User: The target is a barstar (barnase inhibitor) domain-containing protein from Azonexus hydrophilus.

Target sequence: MADITVDVKKCQKTTDLLHHLGEALNFPDWYGANFDALFDCLCEASEPSCILLSGLANFATRQPQDFAILLEVLHAACAARAEAEAPLTILIDTPAANVAPWPDA

Starting minibinder: SEEKAKEIFKNLAKVIEEKYKSAEDLEKSYKQNQPFFRIRFLVKIMEIIAKDDEELKEKLEEFKELLRELEDFEEIYEKLKELIKIFKKKVNQ

The two are predicted to dock like this:
């Protein structure tokens, strides 16, 4: 059960996606709509704990390299929060490409 | 858990060391607008590992300030190397 659903099907540019995420997730005013800020804000937020991102197929098609980076950021934020005992779950409705967010050891 | 954090540290440090072999690698990434979230992630993992070590926590806070400013890439790189070395030793104890 998702605490919030963020519909991103109209976000075709990376900057549009990052701005929309900041607005939908109520990120602080210092959020500059970049991947580093996204990582920081996801790690520092206490709510919500479960997010559904719907409609990523268009972004993934239009911005395949940035889609891979996005998946890495989301995975890293979830992993960091799991190890800090403040879990975040992020669900996507797009089959992930075979992307390695960081090298498998 | 602390055991999982140590495993993540080992894998992540390896990735970061391979990606950034000099201060010039950091500066080039910055000028090309490439993100540094992997280094920020490493710091988060280090904070978990060092939660009871006040000296290391202070070193991590100093490093986080350097990462906020992103001005002196030689100092950032040298501090990154130092921290990775210290934490490799700590994780292997």
């Amino acid at each position: 059960m998702a605490d919030i659903t963020v519909d991103v099907k109209k976000c075709q540019k990376t900057t549009d996606l990052l701005h929309h995420l900041g607005e939908a997730l109520n990120f602080p005013d210092w959020y500059g709509a970049n991947f580093d800020a996204l990582f920081d804000c996801l790690c520092e937020a206490s709510e919500p704990s479960c997010i559904l991102l719907s409609g990523l197929a268009n972004f993934a098609t239009r911005q395949p390299q940035d889609f891979a980076i996005l998946l890495e950021v989301l995975h890293a934020a979830c992993a960091a929060r799991a190890e800090a005992e403040a879990p975040l779950t992020i669900l996507i409705d797009t089959p992930a490409a075979n992307v390695a967010p960081w090298p498998d050891a | 858990s602390e055991e999982k954090a140590k495993e993540i540290f080992k894998n992540l440090a390896k990735v970061i060391e391979e990606k950034y072999k000099s201060a010039e690698d950091l500066e080039k990434s910055y000028k090309q607008n490439q993100p540094f979230f992997r280094i920020r992630f490493l710091v988060k993992i280090m904070e978990i590992i060092a939660k009871d070590d006040e000296e290391l926590k202070e070193k991590l806070e100093e490093f986080k300030e350097l990462l906020r400013e992103l001005e002196d890439f030689e100092e950032i790189y040298e501090k990154l190397k130092e921290l990775i070395k210290i934490f490799k030793k700590k994780v292997n104890q």

All structures and outcomes here are computed predictions, with no experimental check behind them.

Can you tell me whether F36N in the binder damages the interface?

Reply: No, predicted binding holds. The binder's Phe36 sits in a loop and makes a backbone hydrogen bond to target Asp36. Asparagine keeps that bond and adds another to the same residue. Binder Phe37 and Arg40 also gain contacts with Asp36, while Arg40 loses its packing against target Phe39. The exchange brings no net benefit, so the starting design remains the parent.

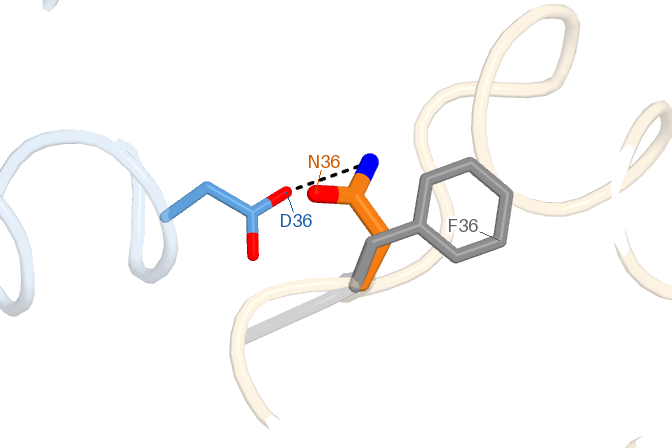
F36N beside target Asp36, with the old side chain in gray, the new one in orange and the target in blue. Dashes in these pictures mark polar contacts in a single prediction; a bond that most other predictions lack is treated as absent in the text.

User: What would you expect if I45A were applied to the binder?

Reply: Expect much weaker binding. Ile45, in the binder's third helix, rests against target Glu83, and with alanine the binder cannot be placed reliably. The larger side chain probably supplies packing against the hydrocarbon part of the glutamate that a methyl group cannot reach. Ile45 stays.

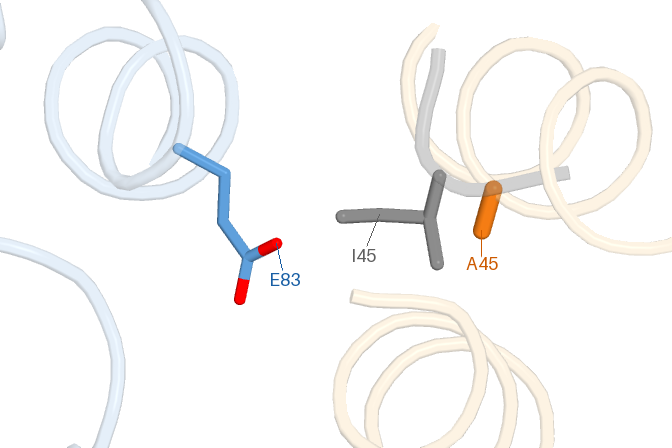
I45A, shown with target Glu83.

User: Is the S29A variant predicted to strengthen or weaken binding?

Reply: It is predicted to strengthen it. Position 29 lies in the binder's second helix, and neither serine nor alanine touches the target consistently, so the contacts don't explain the gain. Alanine favors helices and may steady the fold. This variant becomes the parent.

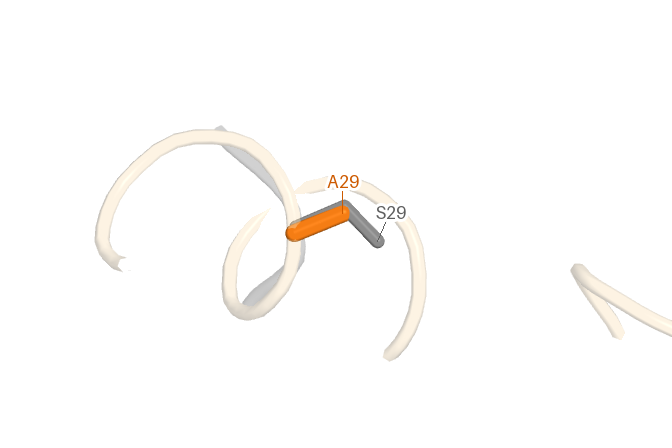
S29A, with no target residue near enough to draw.

User: Does R38N damage the interface?

Reply: Yes, predicted binding suffers badly. Arg38, in the binder's third helix, forms a salt bridge with target Glu72. Asparagine is shorter and uncharged, and the variant has no dependable binding arrangement. Losing the charge pair is the likely cause, and the parent keeps its arginine.

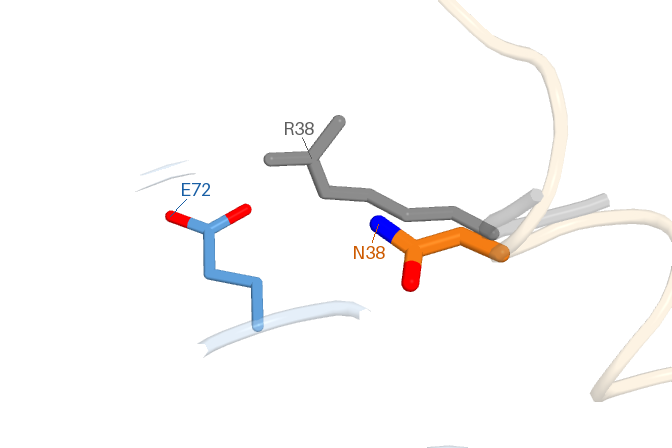
R38N, shown with target Glu72.

User: What should I expect from F41L?

Reply: Expect far weaker binding. The binder's Phe41 reaches from the third helix into a hydrophobic patch formed by target Phe39, Ala76, Ala79 and Ala80. With leucine, no convincing complex emerges. The small alanines probably leave room for a broad ring that leucine cannot replace, and the substitution is dropped.

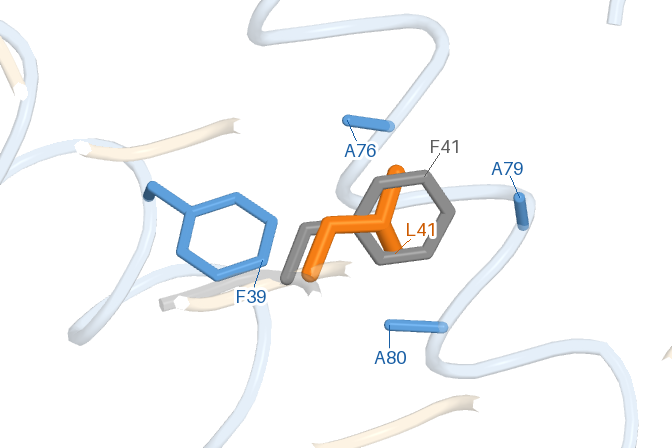
F41L among target Phe39, Ala76, Ala79 and Ala80.

User: Would F41M strengthen or weaken binding?

Reply: It is predicted to weaken it greatly. The ring that covers target Phe39 and the alanines is again gone, and the binder's placement becomes uncertain. Methionine is hydrophobic, like leucine, so the two variants suggest that this patch needs aromatic size and flatness as well. Phe41 stays.

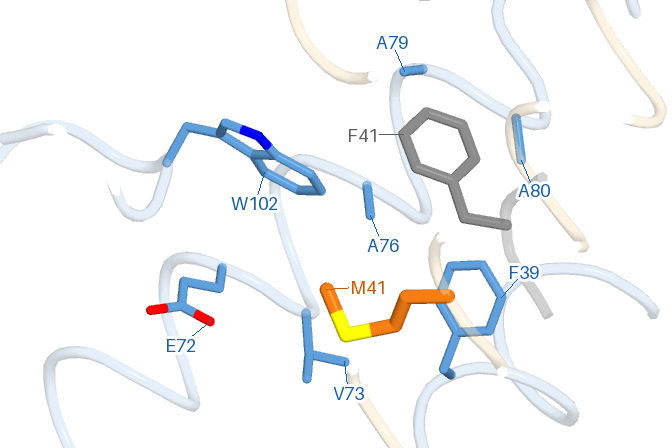
F41M with target Phe39, Glu72, Val73, Ala76, Ala79, Ala80 and Trp102.

User: Can you tell me whether F36Y harms the interface?

Reply: Yes, binding is expected to suffer. Tyrosine keeps the loop's backbone hydrogen bond to target Asp36 and also packs against that residue, but binder Lys4 loses its packing against target Glu83. The added hydroxyl may shift how the binder sits, at a cost elsewhere. The parent is unchanged.

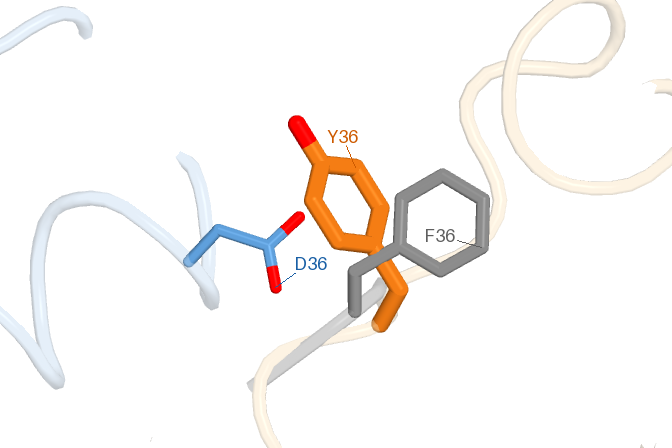
F36Y beside target Asp36.

User: What would you expect if the binder carried F37L?

Reply: Expect much stronger binding. Phe37, in the third helix, makes a backbone hydrogen bond to target Asp36 and lies against Phe39, Glu72 and Val73. Leucine loses the bond but keeps the packing and adds target Trp102.

Elsewhere, binder Lys4 gains a salt bridge with target Glu83, and binder Leu12 and Pro35 reach target Pro103 and Ile69, respectively. Binder Ser1 loses its backbone hydrogen bond to Glu83, and Phe41 loses contact with target Ala76. The smaller side chain seems to let the binder settle into a better fit. This variant, which also carries S29A, becomes the parent.

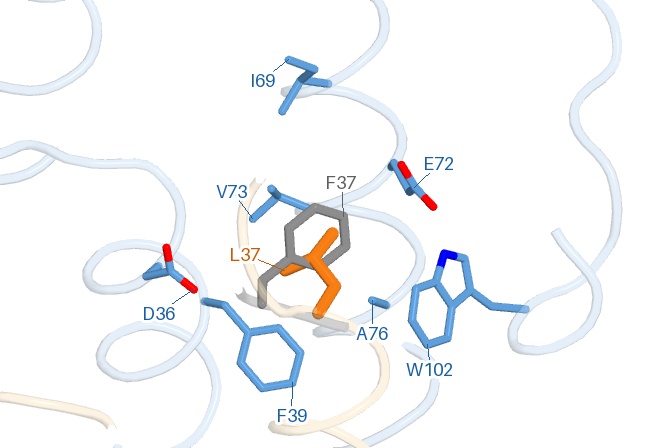
F37L with target Asp36, Phe39, Ile69, Glu72, Val73, Ala76 and Trp102.

User: Is R40A predicted to strengthen or weaken binding?

Reply: It is predicted to weaken it sharply. Arg40, on the binder's third helix, lies along target Asp36, Phe39 and Asp40 and forms salt bridges with both aspartates. Alanine offers neither the reach nor the charge, which probably explains why the variant finds no clear position on the target. Arg40 is kept.

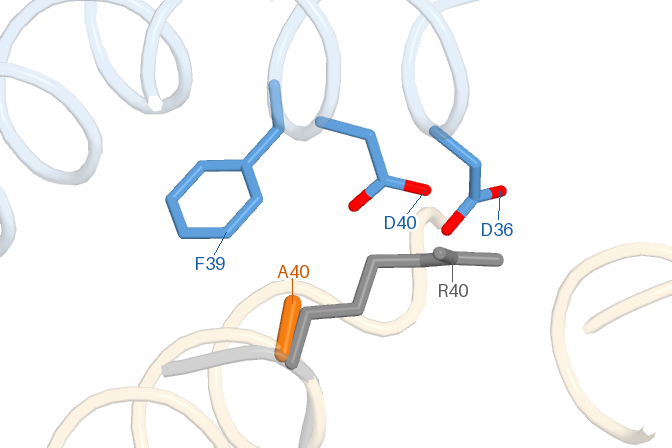
R40A laid onto the parent's pose, with target Asp36, Phe39 and Asp40.

User: Would L37N damage the interface?

Reply: Yes, predicted binding falls steeply. Binder Leu37 nestles against target Phe39, Glu72, Val73 and Trp102, whereas the asparagine variant gives no trustworthy complex. The two side chains are similar in size, so the likely problem is burying a polar amide in largely nonpolar surroundings. Leucine stays.

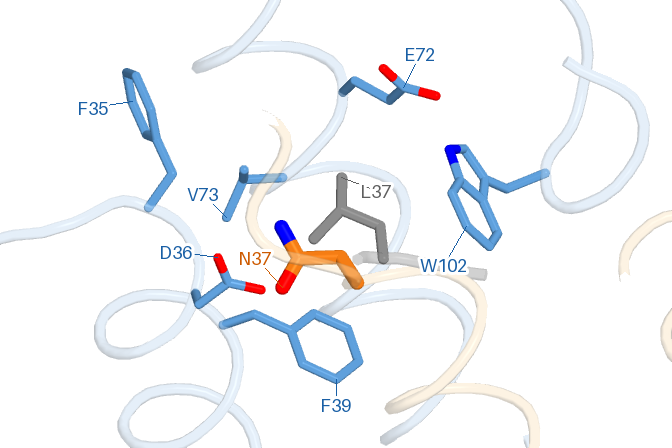
L37N laid onto the parent's pose, with target Phe35, Asp36, Phe39, Glu72, Val73 and Trp102.

User: What would you expect from the S1Y substitution?

Reply: Expect much weaker binding. Ser1, at the binder's N-terminus, only grazes target Glu83 and Glu85. Tyrosine makes no lasting contact, while binder Lys44 gains a salt bridge with target Glu44. These small changes don't account for so large a loss. The parent keeps serine.

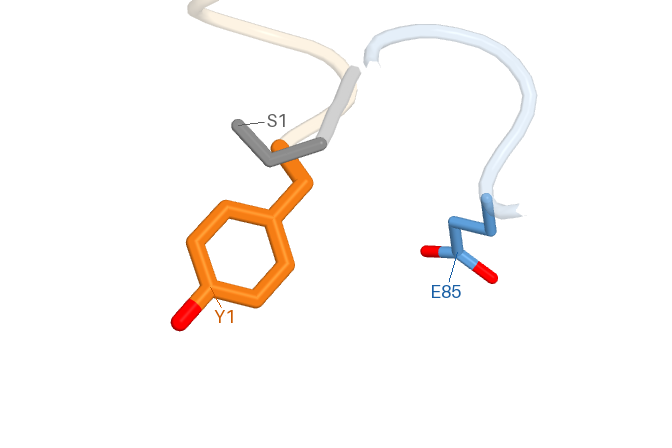
S1Y, shown with target Glu85.

User: Does the L37M variant strengthen or weaken binding?

Reply: It is predicted to weaken it greatly. Leucine's contacts with target Phe39, Glu72, Val73 and Trp102 give way to an uncertain placement of the whole binder. Since leucine also outperforms phenylalanine and asparagine here, the site appears to prefer a compact, branched, nonpolar side chain. The substitution is not kept.

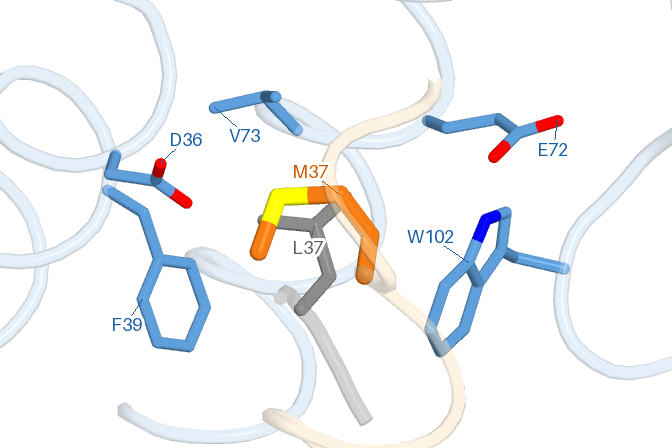
L37M with target Asp36, Phe39, Glu72, Val73 and Trp102.

User: Can you tell me whether K4R damages the interface?

Reply: No, it is predicted to benefit binding. Lys4, in the binder's first helix, packs against target Glu83 and forms a salt bridge with it, and arginine does both too. Elsewhere, binder Phe41 regains target Ala76, and binder Lys44 and Lys64 form salt bridges with target Glu44. Arginine's longer reach and broader charged group may hold Glu83 while letting the rest of the binder sit more favorably. This variant becomes the parent.

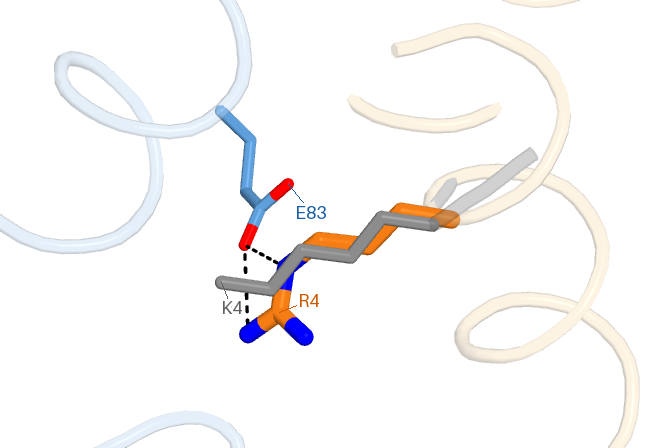
K4R beside target Glu83.

User: What would you expect if F36K were applied?

Reply: Expect far weaker binding. The parent's Phe36 makes its backbone hydrogen bond to target Asp36, but with lysine the binder has no well-defined position. A backbone contact does little to explain that, though the result shows that a nearby acid is no guarantee that a positive charge will help. Phe36 stays.

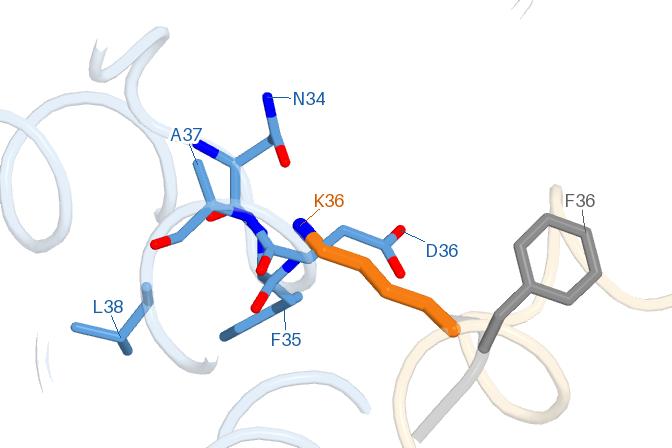
F36K laid onto the parent's pose, with target Asn34, Phe35, Asp36, Ala37 and Leu38.

User: Is I48L predicted to strengthen or weaken binding?

Reply: Neither; predicted binding stays about the same. At this position in the binder's third helix, both isoleucine and leucine lean against target Glu83 and Ala84. Binder Pro35 loses contact with target Asp36, as does binder Phe41 with target Ala76, at little apparent cost. The site seems to accept either branching pattern, and the parent stays as it is.

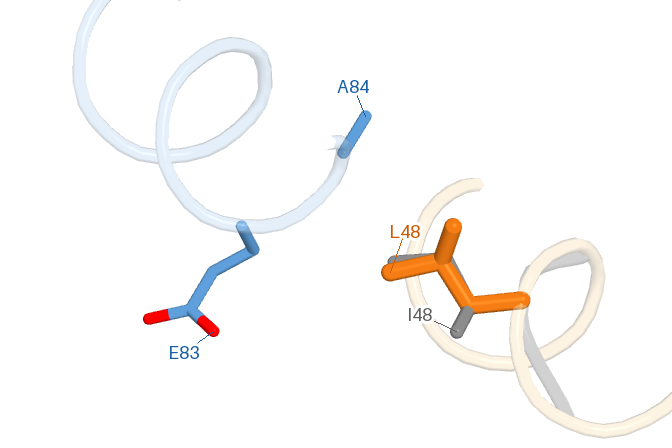
I48L with target Glu83 and Ala84.

User: Does F41M damage the interface when made in the current parent?

Reply: Yes, predicted binding suffers severely. Binder Phe41 now touches target Phe39, Ala76, Ala79, Ala80, Trp102 and Pro103. The variant docks differently, with methionine against target Phe39, Glu72, Val73 and Ala76. Together with the earlier substitutions here, this suggests that the ring helps fix the binder's orientation. Phenylalanine is retained.

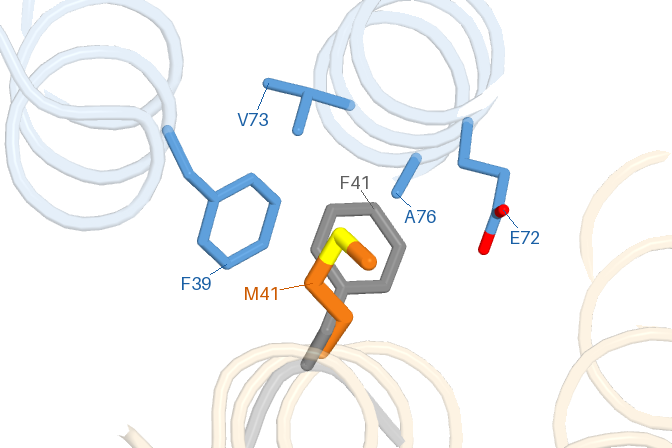
F41M with the parent laid onto the new pose, showing target Phe39, Glu72, Val73 and Ala76.

User: Which design comes out best overall?

Reply: The one carrying S29A, F37L and K4R. It is predicted to bind far better than the starting design, and its interface is modelled with confidence.

Final sequence: SEERAKEIFKNLAKVIEEKYKSAEDLEKAYKQNQPFLRIRFLVKIMEIIAKDDEELKEKLEEFKELLRELEDFEEIYEKLKELIKIFKKKVNQ

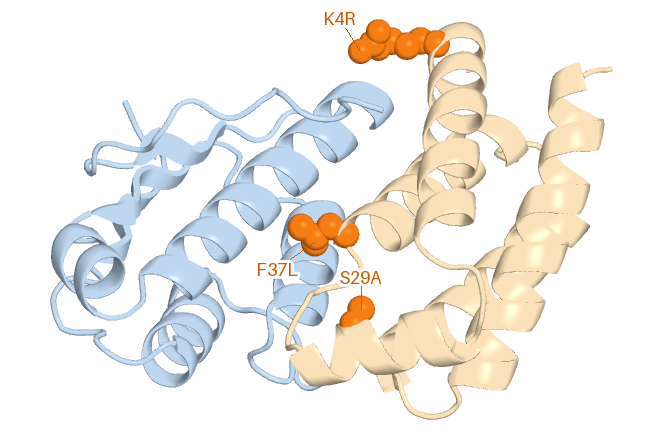
The whole final complex, with the target in pale blue, the binder in pale orange and the side chains that differ from the start as orange spheres.

User: What does this target want from a binder?

Reply: The predictions favor a closely fitted hydrophobic center, carried by the binder's third helix. Position 41 does best with phenylalanine, which spans target Phe39, Ala76, Ala79, Ala80, Trp102 and Pro103. Position 37 does best with leucine, against target Phe39, Glu72, Val73 and Trp102. Near target Glu83, binder position 45 favors isoleucine's bulk, and position 48 accepts isoleucine or leucine.

Around that center, they favor long, positive side chains facing the target's acids. Binder Arg38 pairs with Glu72, Arg40 with Asp36 and Asp40, and Arg4 with Glu83. Binder Lys44 and Lys64 meet target Glu44, though no variant tests them directly. In the binder's loop, phenylalanine or asparagine serves at position 36, and away from the interface alanine is preferred to serine at 29.

The predictions argue against shortening and neutralizing binder Arg38 or Arg40, trimming Ile45 to alanine, or trading Phe41 for leucine or methionine. They also disfavor asparagine or methionine at 37, tyrosine or lysine at 36, and tyrosine at the N-terminus.